Side-chain replacements in a nanobody against translation initiation factor 1A

The nanobody covered a surface of translation initiation factor 1A built from strands and neighbouring loops, where charged side chains lay among leucines, isoleucines and a proline.

Target sequence: MSSKKELEKEEQKKQEEIRRAKLPRKENLELFGVVLQLFGGDQIKVSCEDGIERMCRIPGKIKKRVWIRERDIVIVRLWDFQPIKADIIWRYTGVQAEHLKKKGFLNKLPL

Starting nanobody: QVQLQESGGGLVQAGGSLRLSCAASGNIRYLNLMGWYRQAPGKEREFVAAIYRDGDAYYADSVKGRFTISRDNAKNTVYLQMNSLKPEDTAVYYCASGGRLYWGQGTQVTVSS

Predicted complex (target, then binder):
Amino acid sequence: MSSKKELEKEEQKKQEEIRRAKLPRKENLELFGVVLQLFGGDQIKVSCEDGIERMCRIPGKIKKRVWIRERDIVIVRLWDFQPIKADIIWRYTGVQAEHLKKKGFLNKLPL
Amino acid sequence: QVQLQESGGGLVQAGGSLRLSCAASGNIRYLNLMGWYRQAPGKEREFVAAIYRDGDAYYADSVKGRFTISRDNAKNTVYLQMNSLKPEDTAVYYCASGGRLYWGQGTQVTVSS
């Protein structure tokens, strides 16, 4: 059903999406995480790559733009004075998450 | 709970080396990611280096190539080998775990010119 030209276009879209995937910056207290559970409002429990589960918030800008679901891969930023809490600052698409997984970036997460 | 104890600080001439140690005990859940931060007088505490239990390590740009972080998981101890020390490396160095949830008391490093 798909032509060779259509398959090449899909691959180009995937490569563009992968190129947009940012990585956590450890100097900014950013970690990979996997969403475990959604609570009402803005509260989301995330399993972080350092082995700690954190209750996280979604900043208003991100809340308007994305739907976060269980098992989504995210970047969290730890709170300065209460780093058992964090903000979700990025949510990866499925294509991005698969790429990160293949490259070994998600090996510390319980996937 | 976690307890962190730094050692190995001191006075050294510029160009010299020091090795810091951080002995950790307590809940292993909080010991997966451990790291070093430093604070010079009048400045905010800044990231130096961090290491995961599996050995993956990360460094601030200002110390790359000069400092090496390592760990001995059997001893729950993290090390910071500091080479080619400069006066601007002078600071109190702190060990941290749990994404900065737990801190040691700090060890003074002074680099004289």
């Amino acid at each position: 059903m798909s032509s060779k030209k259509e398959l090449e276009k899909e691959e180009q879209k995937k490569q563009e999406e992968i190129r947009r995937a940012k990585l956590p910056r450890k100097e900014n207290l950013e970690l990979f995480g996997v969403v475990l559970q959604l609570f009402g409002g803005d509260q989301i429990k995330v399993s972080c790559e350092d082995g700690i589960e954190r209750m996280c918030r979604i900043p208003g800008k991100i809340k308007k733009r994305v739907w976060i679901r269980e098992r989504d891969i995210v970047i969290v930023r730890l709170w300065d004075f209460q780093p058992i809490k964090a903000d979700i600052i990025w949510r990866y698409t499925g294509v991005q998450a698969e790429h990160l997984k293949k490259k070994g970036f998600l090996n510390k997460l319980p996937l | 709970q976690v307890q962190l104890q730094e050692s190995g600080g001191g006075l050294v001439q510029a160009g010299g080396s020091l090795r810091l140690s951080c002995a950790a005990s307590g809940n292993i859940r909080y010991l997966n990611l451990m790291g070093w931060y430093r604070q010079a007088p009048g400045k905010e505490r800044e990231f130096v280096a961090a290491i995961y239990r599996d050995g993956d390590a990360y460094y601030a740009d200002s110390v790359k190539g000069r400092f090496t972080i390592s760990r001995d998981n059997a001893k729950n101890t993290v090390y910071l080998q500091m080479n080619s020390l400069k006066p601007e490396d002078t600071a109190v160095y702190y060990c941290a775990s749990g994404g900065r949830l737990y801190w040691g008391q700090g060890t003074q490093v002074t680099v004289s010119s």

Residues are numbered sequentially along each chain, not by an antibody convention. Every structure and outcome here was computed, and none was measured. Each round began from the current lead, the best design up to that point.

Round 1 made the replacement L101K in CDR3, where the leucine rested against the target's P83 and I84. Predicted affinity fell sharply. No reliable binding arrangement emerged, perhaps because a charged amine is a poor partner for two nonpolar side chains.

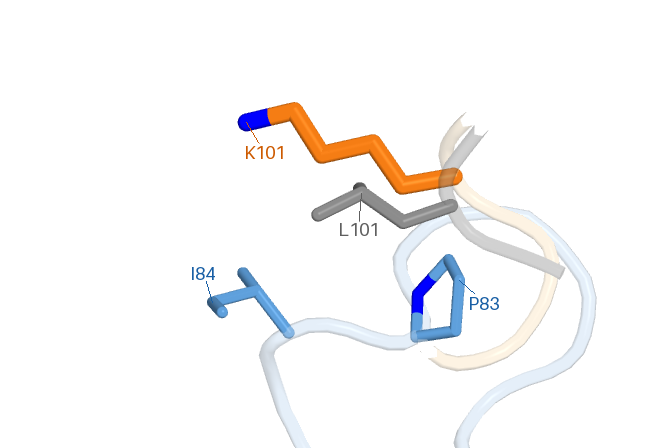
L101K on the earlier pose near target P83 and I84, with the old side chain gray, the new one orange and target residues blue. Only one of the repeated predictions is pictured each time, with dashes for its possible hydrogen bonds; the description keeps to bonds found in a majority of the models.

Round 2 tried G99R at a CDR3 glycine that grazed target D50, R54, L78 and P83. The variant scored far below the starting design. It could not be placed with confidence; arginine's charge may have been unwelcome beside the target's R54 and nonpolar L78.

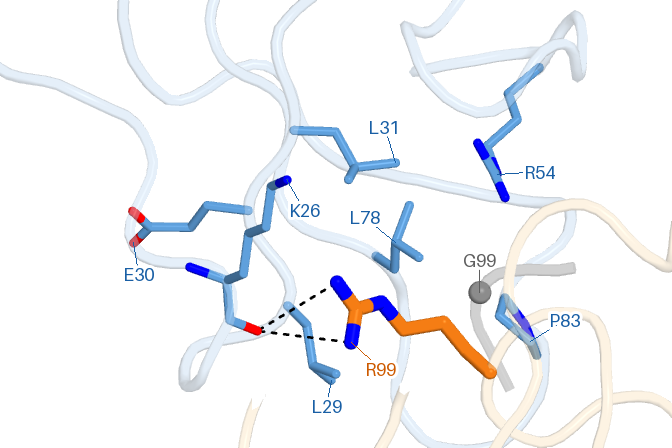
G99R among target K26, L29, L31, R54 and L78.

Round 3 combined Y30R in CDR1 with G98R in CDR3. The tyrosine lay against target I52, and the glycine's backbone hydrogen-bonded to target R54. The pair was predicted to be very damaging. With the complex uncertain, neither arginine could be singled out.

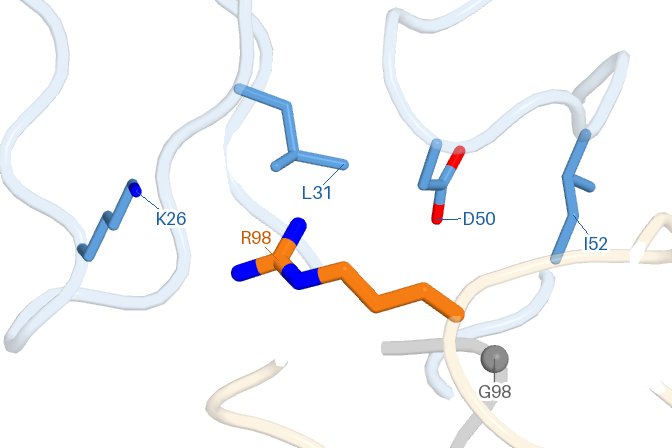
G98R with target K26, L31, D50 and I52.

In round 4, L33M changed a CDR1 leucine touching target D50, and L101A shortened the one beside target P83 and I84. Predicted affinity was much lower. No dependable pose was found, and lost nonpolar contact at binder position 101 was only one possible cause.

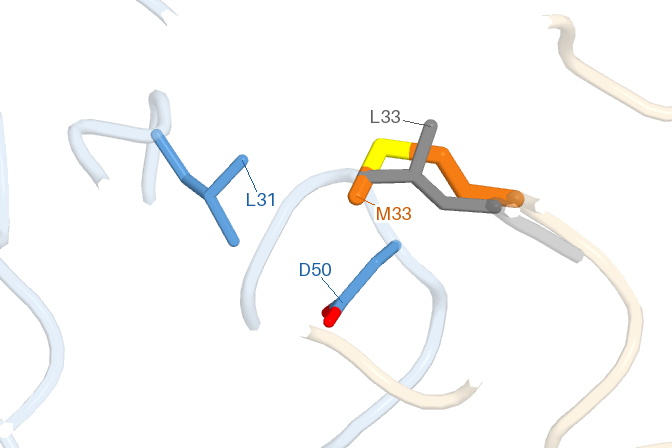
L33M beside target L31 and D50.

Round 5 paired R100Q with L101I in CDR3. The arginine touched target L29 and held target D80 through a salt bridge and a hydrogen bond to its backbone, while the leucine met target P83 and I84. This design was inferior by the score. Isoleucine kept the leucine's partners and framework F47 gained contact with target K26, but glutamine retained only target L29. Losing the links to D80 probably contributed.

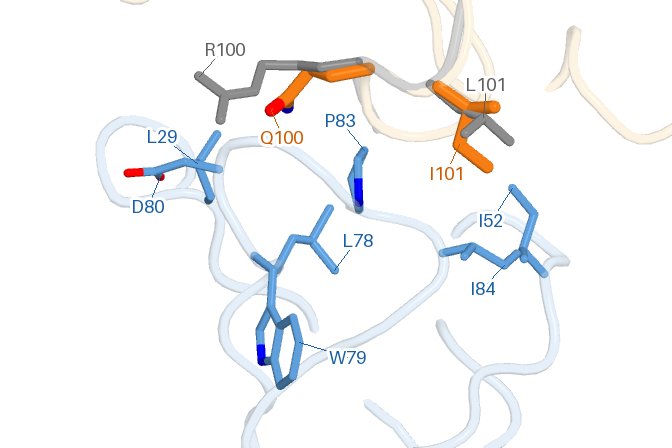
R100Q and L101I with target L29, D80, P83 and I84.

Round 6, still working from the starting design, introduced R29K in CDR1 and Y52F in CDR2. The arginine only brushed target I52; the tyrosine sat against target K26, E49, D50 and K108 and hydrogen-bonded to E49. Predicted affinity rose, and this variant became the current lead. Lysine lightly touched target D50 and I52, while phenylalanine preserved the ring's packing without the hydrogen bond. The hydroxyl thus seemed dispensable, although the contacts did not explain the gain.

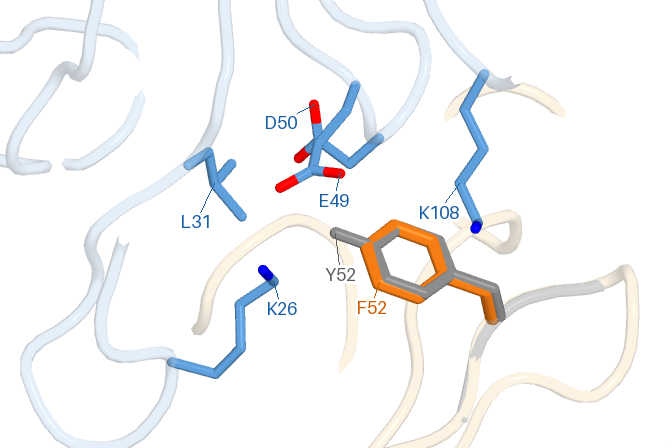
Y52F among target K26, E49, D50 and K108.

Round 7 applied D54Q to a CDR2 aspartate salt-bridged to target K108, and L101W to the leucine on target P83 and I84. The result scored far below the current lead. Its placement was unreliable, and either the lost charge or tryptophan's bulk could have been responsible.

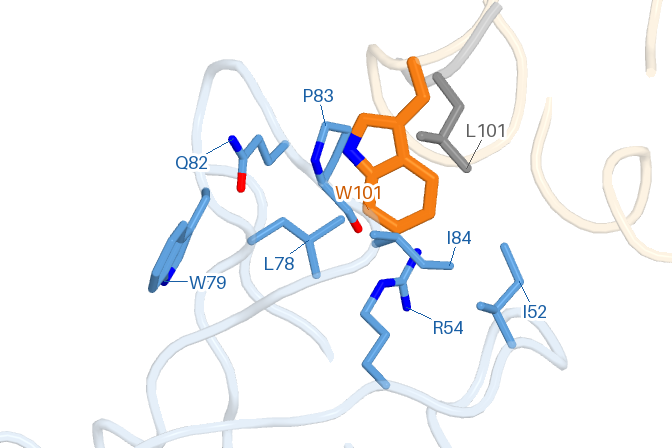
L101W on the earlier pose, near target L78, P83 and I84.

Round 8 brought together L33G, at the leucine against target D50, and Y58F, at a CDR2 tyrosine against target K26. Predicted affinity fell steeply. No convincing complex was modelled. Glycine removes a side chain and loosens the backbone, but its effect could not be separated from that of the missing hydroxyl.

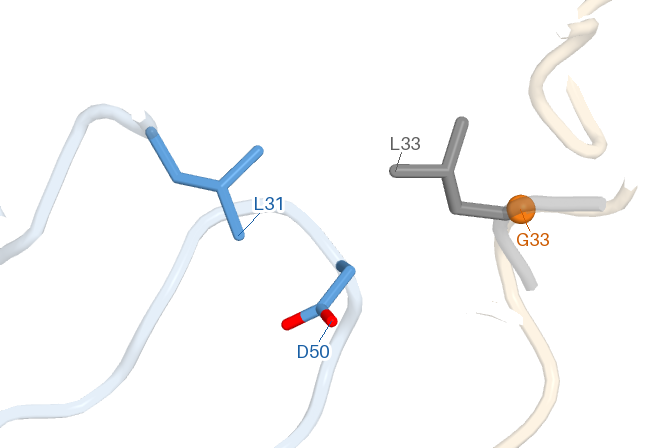
L33G on the earlier pose, beside target L31 and D50.

Round 9 altered two CDR2 rings with F52N and Y58W. Both touched target K26, and the phenylalanine also met target E49, D50 and K108. By the score, the variant was greatly inferior. Its pose was uncertain; small, polar asparagine may have been unable to stand in for a ring, or tryptophan may have fitted poorly.

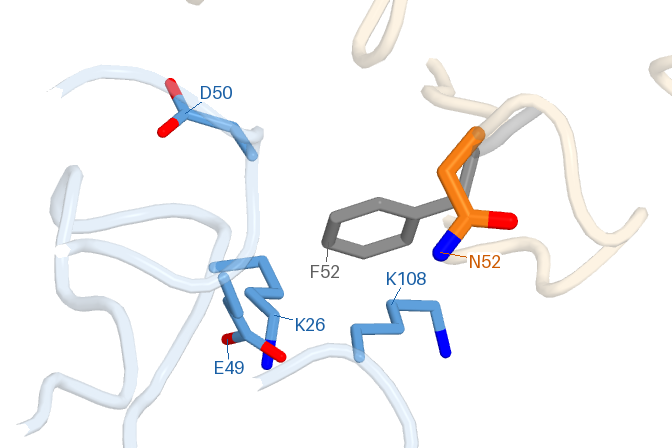
F52N on the earlier pose, among target K26, E49, D50 and K108.

Round 10 tested L101F alone, at the contact with target P83 and I84. The replacement was predicted to be severely damaging. No trustworthy pose resulted. Since phenylalanine is also nonpolar, size and shape apparently mattered here as well.

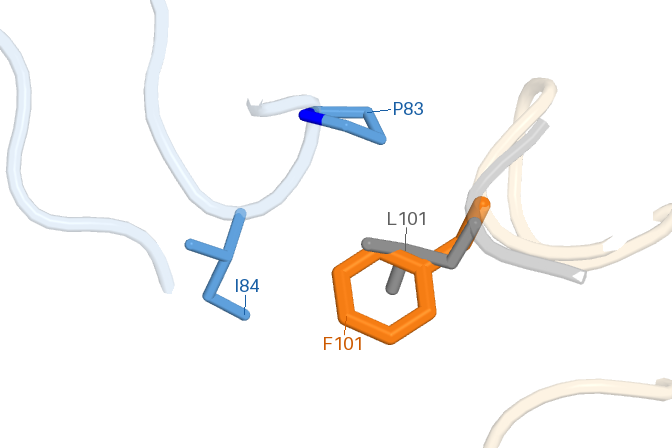
L101F next to target P83 and I84.

Round 11 joined G99F, at the glycine skimming target D50, R54, L78 and P83, with L101I, at the leucine on target P83 and I84. Predicted affinity was higher, and both replacements entered the current lead. The new ring settled against target K26, L29, L31 and L78, while isoleucine kept the leucine's contacts. Binder F47 reached target K26, binder R100 reached target P83, and binder D61 came near the like-charged target E27. Covering the target's leucine cluster was a plausible source of the gain, though the ring was not tested alone.

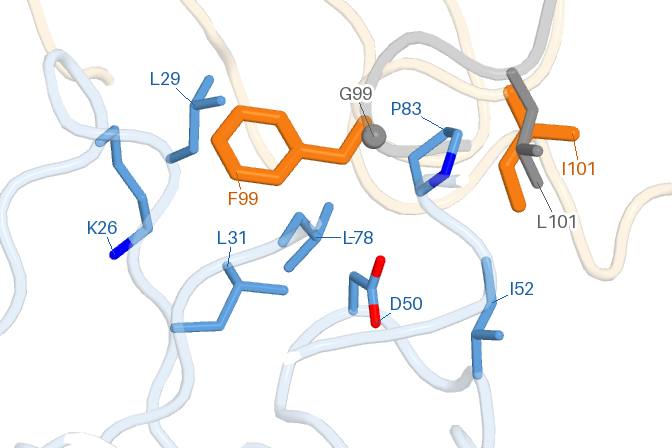
G99F and L101I with target K26, L29, L31, L78 and P83.

In round 12, K29I replaced the lysine that brushed target D50 and I52, and D54Y replaced the aspartate paired with target K108. The design scored far below the current lead. It had no credible pose. As in round 7, removal of the salt bridge was a suspect, but again a second replacement clouded the picture.

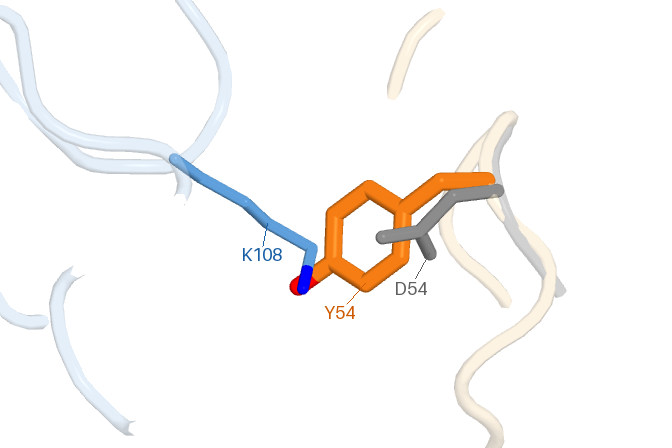
D54Y on the earlier pose, beside target K108.

Round 13 combined F52H, at the ring against target K26, E49, D50 and K108, with G98Y, at a glycine that by then only grazed target D50, I52 and R54. A large fall in predicted affinity followed. The interface could not be modelled reliably. Histidine may have been too polar, or binder position 98 may have lacked room for a ring.

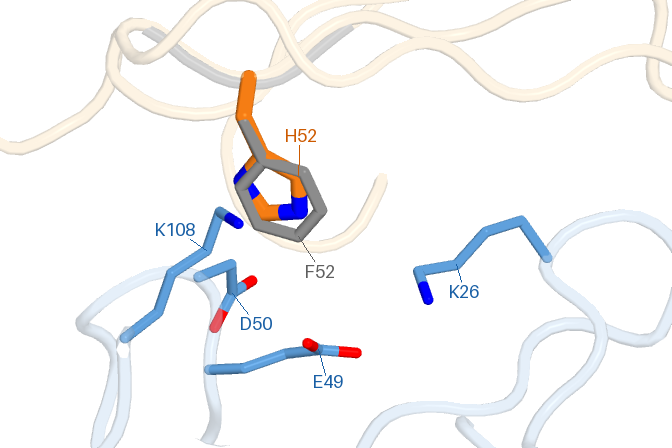
F52H on the earlier pose, among target K26, E49, D50 and K108.

Round 14 restored two starting residues through F52Y and F99G. The first phenylalanine contacted target K26, E49, D50 and K108, and the second covered target K26, L29, L31 and L78. Predicted affinity was far lower. Tyrosine kept the packing and regained its hydrogen bond to target E49, and binder D61 no longer lay close to target E27, but glycine made only faint contacts. These seemingly helpful polar changes apparently could not make up for uncovering the leucines.

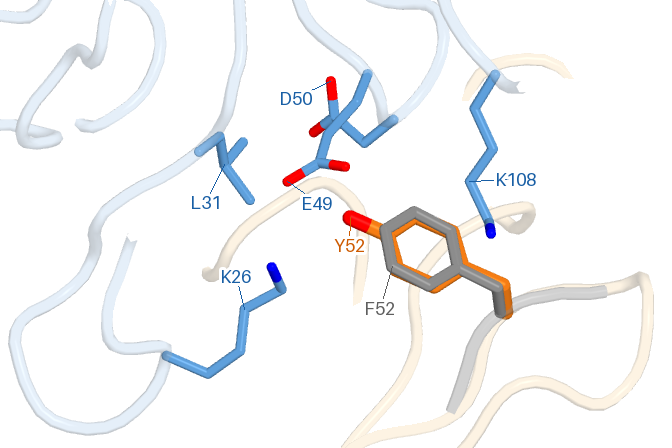
F52Y with target K26, E49, D50 and K108.

Round 15 made the single replacement R100Y. In the current lead, this arginine leaned on target L29 and P83 and no longer had its salt bridge to target D80. The change was predicted to be advantageous and was carried forward. Tyrosine lay against target L29, L78, D80 and P83 and hydrogen-bonded to the backbone of target L78 and W79. In the framework, A60 gained contact with target E27, and the backbone of D61 hydrogen-bonded to that same glutamate. Tyrosine likely suited the site by offering both a broad packing face and a polar anchor.

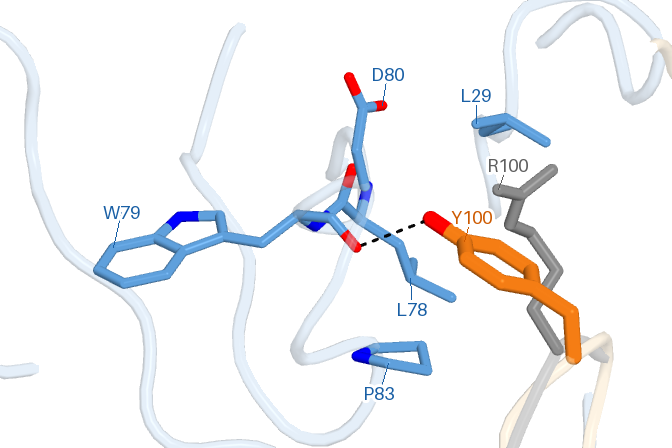
R100Y among target L29, L78, W79, D80 and P83.

Round 16 tried F52W, at the ring touching target K26, E49, D50 and K108, together with Y58F, at the tyrosine on target K26. The pair scored far below the current lead. No secure pose emerged. Tryptophan may have been too large, though Y58F had also been part of the loss in round 8.

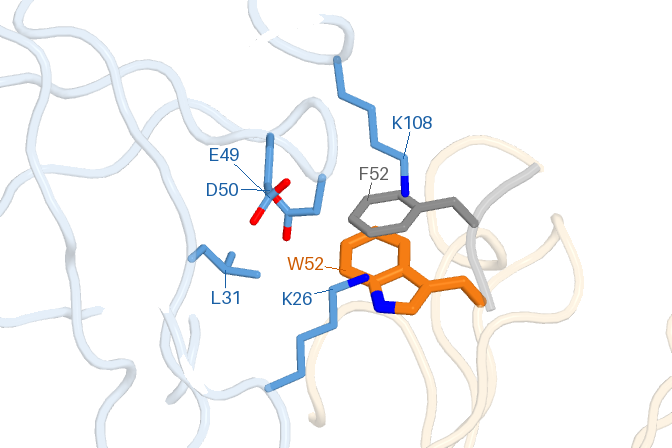
F52W with target K26, E49, D50 and K108.

The best design overall came from round 15 and carried R29K, Y52F, G99F, R100Y and L101I. Its predicted affinity was far higher than that of the starting nanobody, and its interface was modelled with confidence.

Final nanobody: QVQLQESGGGLVQAGGSLRLSCAASGNIKYLNLMGWYRQAPGKEREFVAAIFRDGDAYYADSVKGRFTISRDNAKNTVYLQMNSLKPEDTAVYYCASGFYIYWGQGTQVTVSS

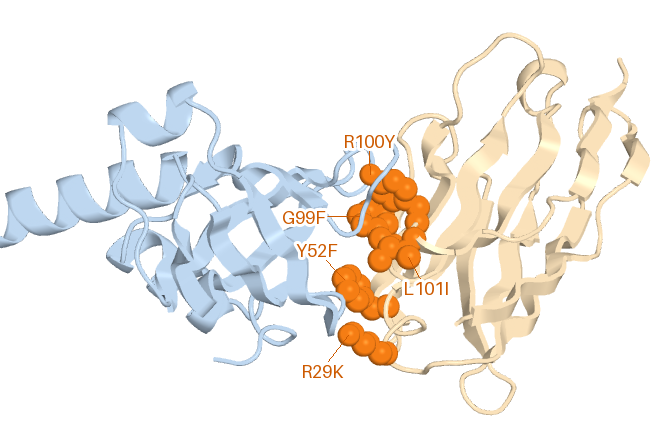
The whole final complex, with the target pale blue, the binder pale orange and side chains that differ from the start as orange spheres.

Against this target, the predictions favored a largely nonpolar stretch of CDR3: phenylalanine at 99 over the target's L29, L31 and L78, tyrosine at 100 reaching the backbone of target L78 and W79, and isoleucine or leucine at 101 beside target P83. In CDR2 they favored phenylalanine at 52, with the caveat that it arrived alongside R29K. The best design also kept binder D54 and D56 paired with target K108, binder Y58 on target K26, binder Y30 on target I52, and binder N32 and L33 on target D50. Its framework added contacts from F47, A60 and D61 to the target's R25 to E27 stretch, and from R45 to the backbone of target D80.

The clearest things to avoid in the binder, each predicted to be damaging on its own, were arginine at 99 and lysine or phenylalanine at 101. The predictions also disfavored large residues at 98, replacing L33, D54 or Y58, and asparagine, histidine or tryptophan at 52, although that evidence came only from paired replacements.